A tryptophan on one of the target's helices is the most distinctive residue of this site, with leucines, alanines and a methionine nearby. The target is an ArsR family transcriptional regulator from Burkholderiaceae, possibly a single domain of it, and the binder is a 64-residue helical minibinder.

Target sequence: MDYTPGISHLASLLADPGRAAMLWALMDGSARPAGELALIAGLSASSTSGHLARLSEGGLLVAETRGRNRYYRLAAPEIGVAIEALASASLASQPPRLRAVPVSRTAPPALRQARLL

Starting binder: SSWLEEFKKKFRAAKSEKEFKKILFEFFRELRERMERGEISREEAKEAFEKMSEVFREILEEAQ

Folding the sequences together gives this model.
């Protein structure tokens, strides 16, 4: 098996249960302070700080300062931003959302107001 | 389920750190979208996320 050192490093970051729990907590796109992530993961403050540093150095999290507080959120790499932009564009031609009884709608209201003139 | 197995295959086939990260964030989005569509519960999504850690552990073991 031929895995690069970068892939092996990311895999090691993700395999740890504490780091995984913190990543799970951030899946909704929220930014959370280290103290909250420590409670969610069931870890001490020092262990949490070390995990957050490793995740940030690995490019999985970014730290944001908001006033006196430091928050962490999932990184938004260029790939993620580009994918979101394409997803927003394709939303205008929506497939049925529910397989049971799709509502005959062609576009959500947000799309009508969002696009440029 | 088959969508989870497709992501497992993608992770195992990744050739670069950049590609691996791309797959990772696609997986995060898929979990969120399936929850929003009601296709999986929050508990099922967490379980799928945790099961993916098994693949990461396999990758780590094979790299050593």

Every structure and binding effect here is computed, not measured. Mutations are always in the binder, and each variant is built on and compared with the reference, the best design so far.

## Variant 1

Problem: Binder Arg12 grazes target Tyr3, and Met35 packs against target Trp24. What does R12D+M35Q do?

Solution: Computed binding goes down sharply. Asp12 still grazes the tyrosine, but Gln35 has no stable contact. Losing a nonpolar partner for the indole ring may be costly, though the charge reversal could also contribute.

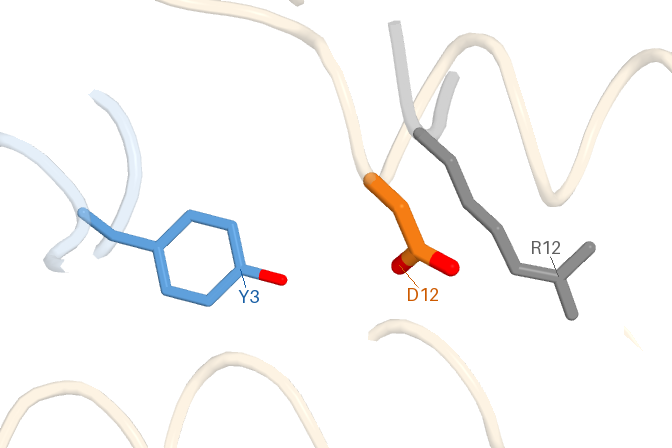
R12D beside target Tyr3, with the old side chain gray, the new one orange and target residues blue. Here and below, any dashes link polar atoms that lie close in one sampled model; the text follows the consensus of the predictions, so the two can differ.

## Variant 2

Problem: Leu31 rests on target Met27, while Arg37 has no lasting contact. How does L31F+R37Q fare?

Solution: The pair is predicted to be strongly deleterious. Phe31 keeps the methionine contact and Gln37 gains none, but the binder shifts. The ring may be too bulky here, though neither mutation is tested alone.

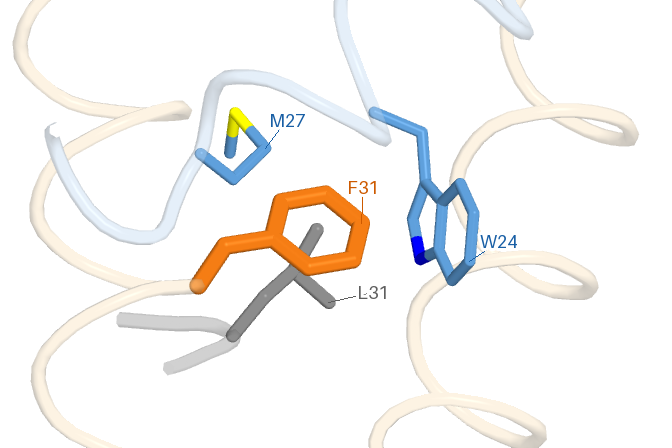
L31F with target Trp24 and Met27.

## Variant 3

Problem: Lys15, in a binder loop, brushes target Thr4 and Ile7. Lys22, in helix 2, has no steady partner. What follows from K15V+K22P?

Solution: Predicted affinity decreases. Val15 brushes only Ile7, and Pro22 stays off the target. The binder moves, gaining contacts with target Leu23 and Trp24 but losing others with Tyr3, Leu74 and Ala75. Proline lacks a backbone NH and may distort the helix.

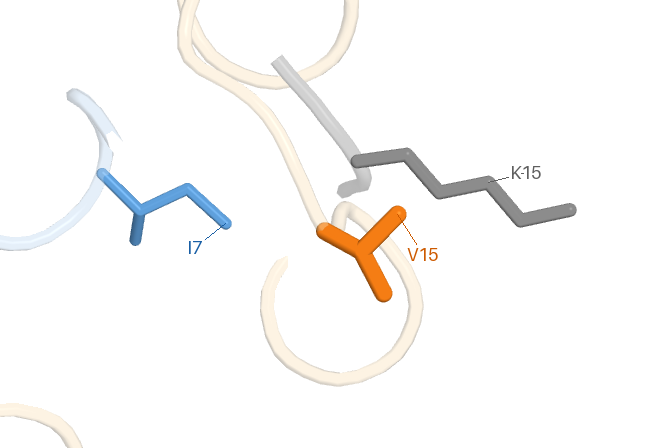
K15V next to target Ile7.

## Variant 4

Problem: Glu62, near the end of helix 3, packs on target Tyr3. What happens when E62Q removes its charge?

Solution: The mutation is predicted to be neutral, so the reference stays. Gln62 lets go of the tyrosine, while binder Phe20 picks up target Leu14 and Phe25 picks up target Ala76. Either these gains compensate or the glutamate contributes little.

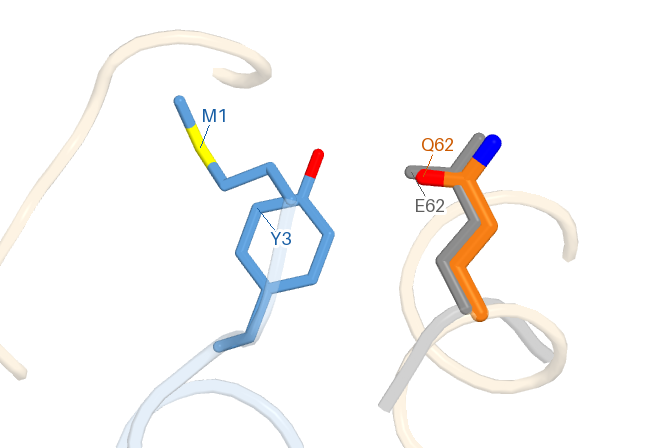
E62Q with target Met1 and Tyr3.

## Variant 5

Problem: Binder Phe20 lies against target Ile7 and Leu10. What is the effect of F20V?

Solution: Computed binding goes down. Val20 reaches only Leu10, and the binder repositions. Ile59 loses target Tyr3 and Ala11, although new contacts include a hydrogen bond from Ser53 to the backbone of target Leu14. Valine is probably too short to cover this hydrophobic patch.

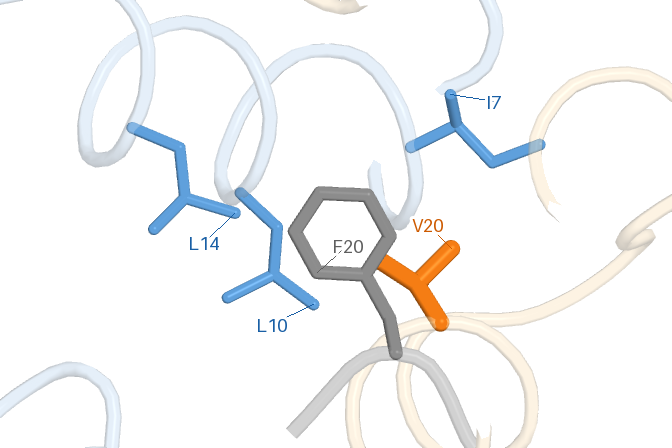
F20V among target Ile7, Leu10 and Leu14.

## Variant 6

Problem: Binder Phe28 packs on target Met27 and Leu74, and Phe49 on target Ala20 and Trp24. How does F28D+F49Y compare?

Solution: Predicted affinity decreases steeply. Tyr49 keeps both partners, but Asp28 holds only Met27. In a shifted pose, binder Lys21 trades its hydrogen bond to target Gly58 for a salt bridge with Glu78, and packing on target Leu60 and Ala75 is lost. A carboxylate among nonpolar residues is the likelier cause, since it is costly to strip of water.

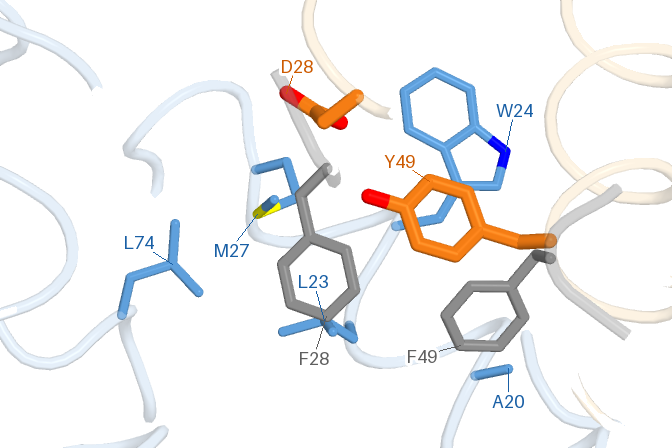
F28D+F49Y with target Ala20, Leu23, Trp24, Met27 and Leu74.

## Variant 7

Problem: Glu17 sits against target Gly6 and Leu10, and Arg57 hydrogen-bonds to the backbone of target Ala15. What comes of E17M+R57N?

Solution: The combination is predicted to be highly deleterious. No reliable binding arrangement emerges, so the new contacts are unknown. Asparagine may be too short to replace arginine's hydrogen bond, but the mutations cannot be separated.

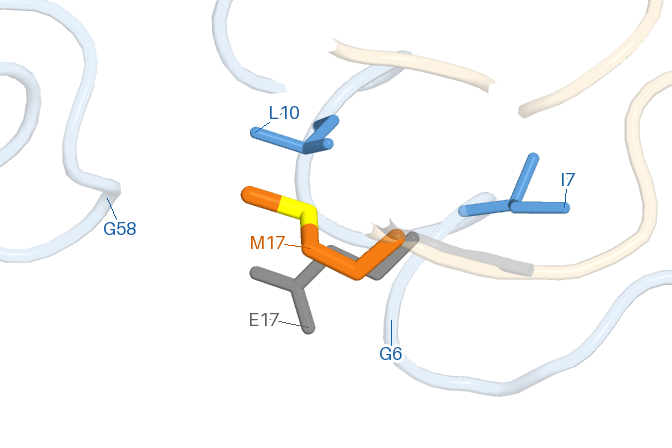
E17M, laid onto the reference pose, with target Gly6, Ile7, Leu10 and Gly58.

## Variant 8

Problem: Phe49, in helix 3, contacts target Ala20 and Trp24. What does the smaller, more polar ring of F49H do there?

Solution: Predicted affinity increases, and this variant becomes the reference. His49 stays on Trp24, reaches target Met27 and hydrogen-bonds to the backbone of Ala20. The imidazole probably helps by preserving ring packing while adding a polar bond that phenylalanine cannot make.

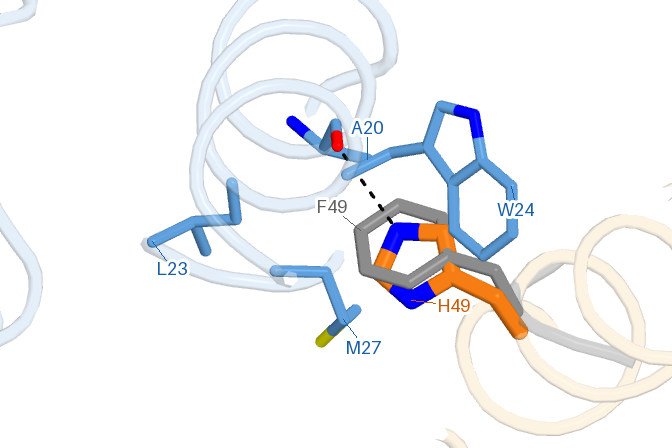
F49H with target Ala20, Leu23, Trp24 and Met27.

## Variant 9

Problem: Glu17 touches target Gly6 and Leu10, while binder Leu60 packs on target Ser12. Where does E17I+L60M lead?

Solution: Computed binding goes down a long way, and the binder cannot be placed with confidence. Beta-branched isoleucine may fit poorly against the target helix, but there are no trustworthy contacts to explain the result.

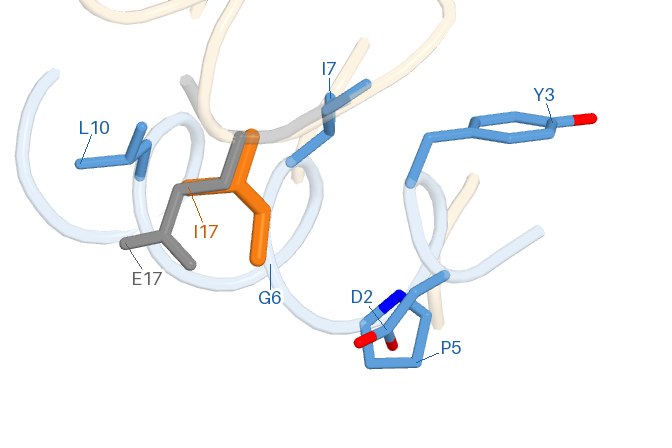
E17I, laid onto the reference pose, with target Tyr3, Gly6, Ile7 and Leu10.

## Variant 10

Problem: Binder Phe20 covers target Ile7 and Leu10, and Leu31 meets target Met27. What does F20L+L31Q change?

Solution: There is a large decrease in predicted affinity. Gln31 retains Met27, but Leu20 misses Ile7, just as valine does. Binder Phe25 loses target Ala75, while helix 3 gains contacts with target Ser8 and Ala15. Shorter reach at position 20 and added polarity at 31 may both count.

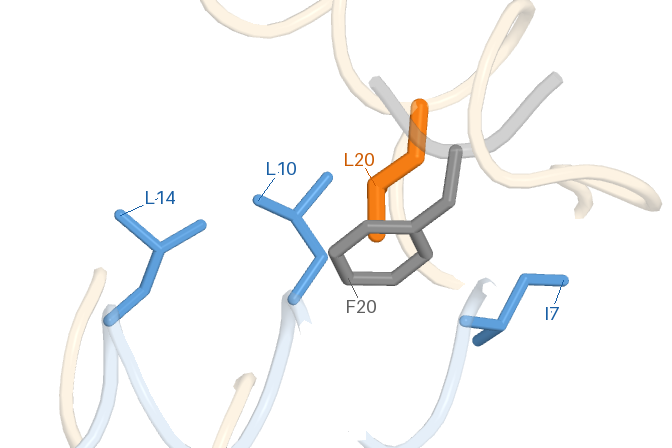
F20L among target Ile7, Leu10 and Leu14.

## Variant 11

Problem: Binder Phe28 touches target Met27 and Leu74. His49 bonds to the backbone of target Ala20 and packs on Trp24 and Met27. What is the result of F28W+H49F?

Solution: The pair is predicted to be beneficial and gives the new reference. Trp28 adds target Leu23 and Leu60 to the earlier partners. Phe49 gives up the hydrogen bond but packs on target Ala20, Leu23, Trp24 and Met27, and Glu62 regains target Tyr3.

With Phe49 restored, this design differs from the start only by F28W, so that mutation accounts for its predicted advantage over the start. The larger indole probably fills the hydrophobic surface more completely.

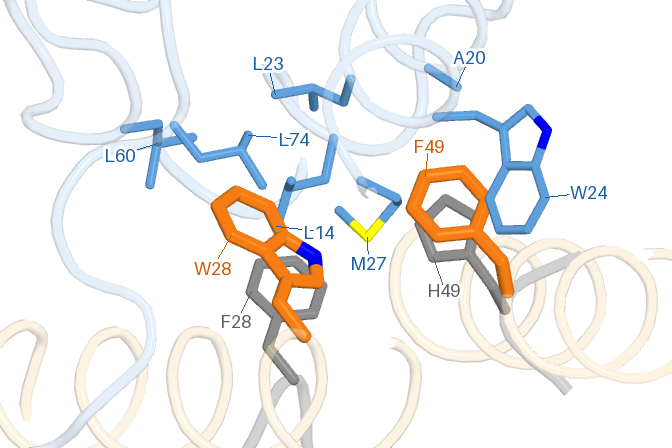
F28W+H49F with target Ala20, Leu23, Trp24, Met27, Leu60 and Leu74.

## Variant 12

Problem: Neither Glu36 nor Arg37, in helix 2, makes steady contact with the target. Does E36R+R37T matter?

Solution: Computed binding goes down markedly, with no dependable pose. Interface contacts do not explain this. Threonine is a poor helix former and might unsettle the binder itself.

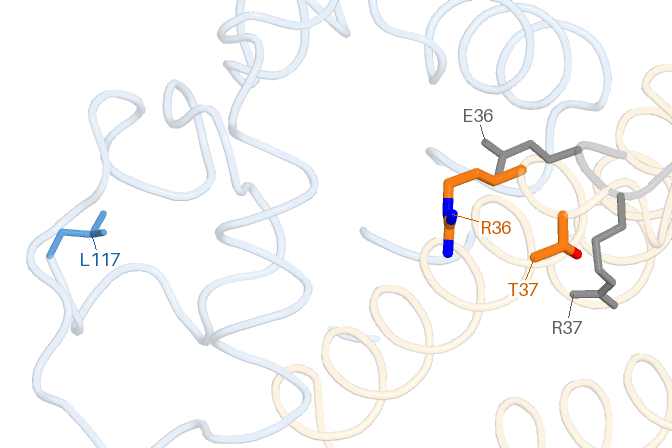
E36R+R37T with target Leu117.

## Variant 13

Problem: In the current reference, Arg32 packs on target Asp28 and Lys46 on target Trp24. How does R32W+K46W perform?

Solution: These mutations are predicted to be severely deleterious, and the modelled placement is unreliable. Two rigid indoles may not fit where flexible chains lie, and removing the positive charge beside the target's aspartate could add to the cost.

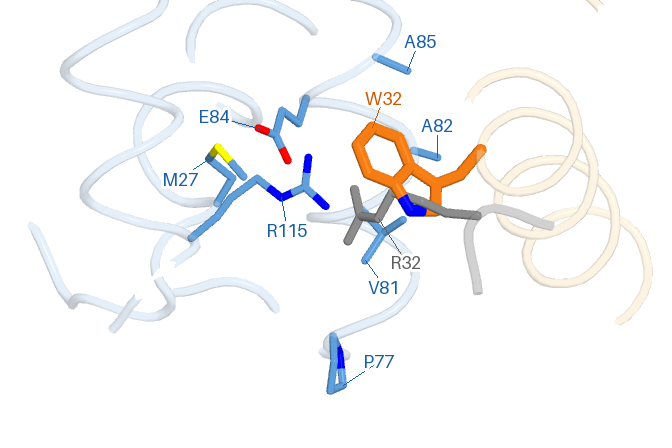
R32W with target Met27, Pro77, Val81 and Glu84.

## Variant 14

Problem: Glu17 contacts target Gly6 and Leu10, and Phe25 now lies on target Leu60, Ala75 and Ala76. What should we expect from E17F+F25L?

Solution: Predicted affinity decreases greatly, and no convincing complex forms in the model. A ring at position 17 might crowd the target helix, while leucine at 25 may cover too little surface. Both explanations are tentative.

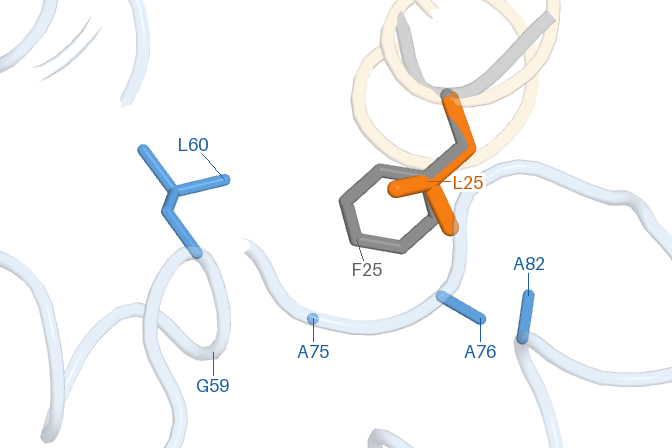
F25L, laid onto the reference pose, with target Leu60, Ala75 and Ala76.

## Variant 15

Problem: Glu36 has no stable target partner, whereas Glu62 both packs on and hydrogen-bonds to target Tyr3. What does E36R+E62A bring?

Solution: Computed binding goes up, and both mutations are carried into the new reference. Arg36 stays off the target. Ala62 still packs on Tyr3, which now forms a hydrogen bond involving the backbone of binder Arg12.

A small side chain may let the tyrosine settle differently, or the binder's more positive charge may help. Neither mutation can take sole credit, but Arg36 is evidently tolerated here, which casts suspicion on R37T in variant 12.

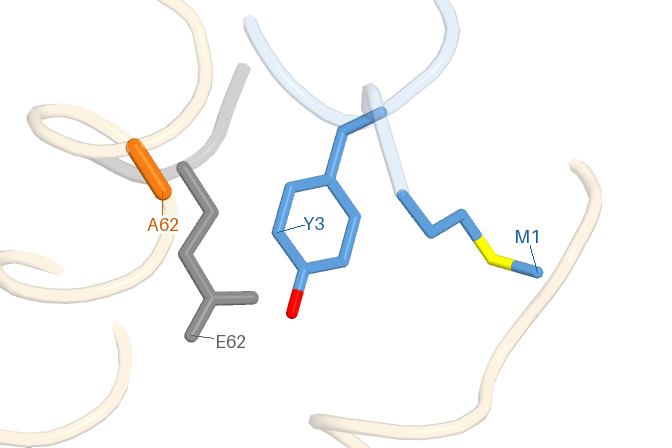
E62A with target Met1 and Tyr3.

## Variant 16

Problem: Phe25 packs on target Leu60, Ala75 and Pro77, and Lys46 on target Trp24. How does F25I+K46I turn out?

Solution: The predicted effect is strongly deleterious. Ile46 keeps Trp24, but Ile25 touches only target Ala76. The binder slides, with Arg42 leaving Trp24 and Phe56 gaining target Ala11. Isoleucine probably cannot span the surface that the phenyl ring covers, though position 46 may share the blame.

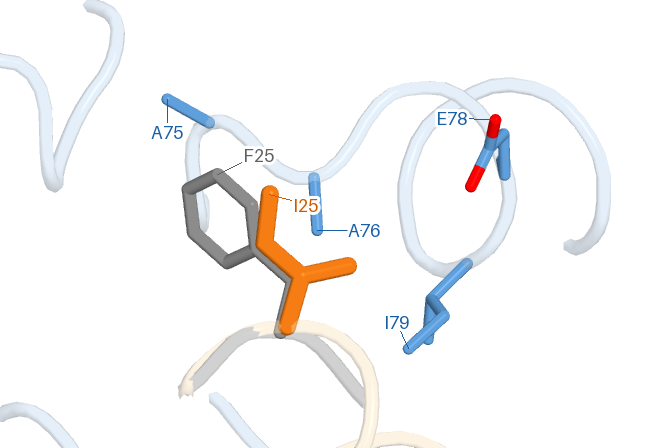
F25I with target Ala75, Ala76, Glu78 and Ile79, the reference binder laid onto the new pose.

## Variant 17

Problem: Glu17 rests on target Gly6 and Leu10, and Lys46 lies against target Trp24. What happens when E17D+K46G shortens both?

Solution: Computed binding goes down substantially. Asp17 keeps both contacts, but Gly46 hardly reaches Trp24. Binder Arg42 also leaves the tryptophan, Phe49 loses target Met27, and the Arg12 bond to target Tyr3 disappears, despite a few gains elsewhere. Glycine plausibly removes packing and loosens helix 3, although its effect is not isolated.

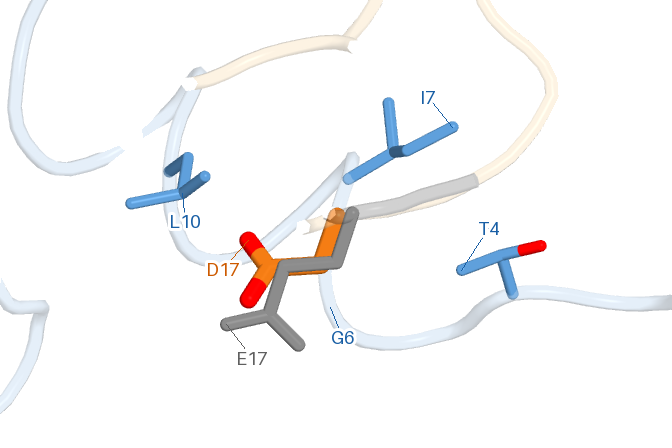
E17D with target Thr4, Gly6, Ile7 and Leu10, the reference binder laid onto the new pose.

## Variant 18

Problem: Binder Leu24 packs between target Leu14 and Leu60. What does L24N, similar in size but polar, do?

Solution: Predicted affinity decreases drastically, leaving no credible pose. An amide between two leucines would probably lose its water without finding hydrogen-bond partners.

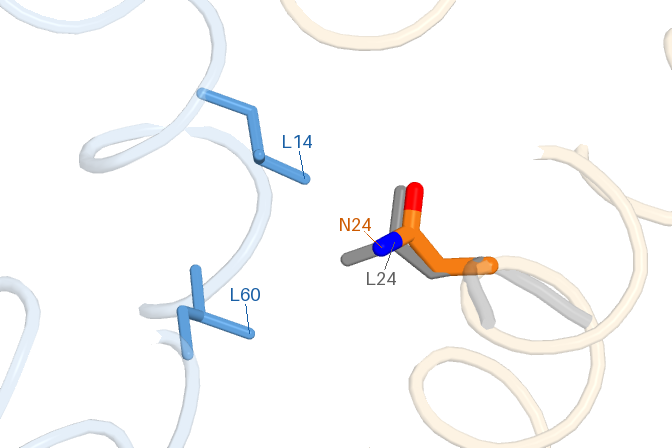
L24N, laid onto the reference pose, with target Leu14 and Leu60.

## What the target wants

The best design is variant 15, which differs from the start by F28W+E36R+E62A. Its predicted binding is far better, and its interface is modelled with confidence.

Final binder: SSWLEEFKKKFRAAKSEKEFKKILFEFWRELRERMRRGEISREEAKEAFEKMSEVFREILEAAQ

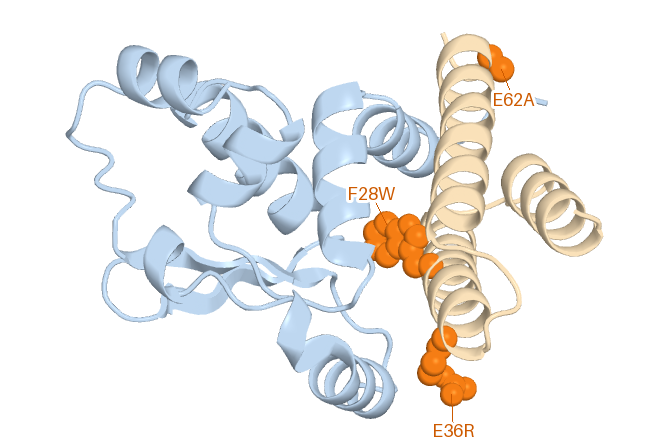
The final complex, with the target pale blue, the binder pale orange and side chains that differ from the start as orange spheres.

The predictions favor a broad hydrophobic face on binder helix 2. The clearest preferences are phenylalanine at 20 for target Ile7, Leu10 and Leu14, leucine at 24 for target Leu14 and Leu60, and tryptophan at 28 for target Leu23, Met27, Leu60 and Leu74. Paired mutations also support keeping Phe25 over target Ala75 and Pro77.

Around target Trp24, the models favor a ring at binder position 49, accompanied by Met35, Ala45 and the long chains of Arg42 and Lys46. Histidine is preferred at 49 alongside Phe28, but it is untested with Trp28, where phenylalanine serves. At the edge, binder Ile59 and Ala62 pack on target Tyr3, and position 62 appears to need no charge.

The predictions disfavor smaller side chains at 20 and polar ones in the leucine-rich patch. With less certainty, because the evidence comes from pairs, they also argue against shrinking Phe25, replacing Glu17, Leu31, Arg37 or Lys46, and putting proline or glycine into the binder's helices.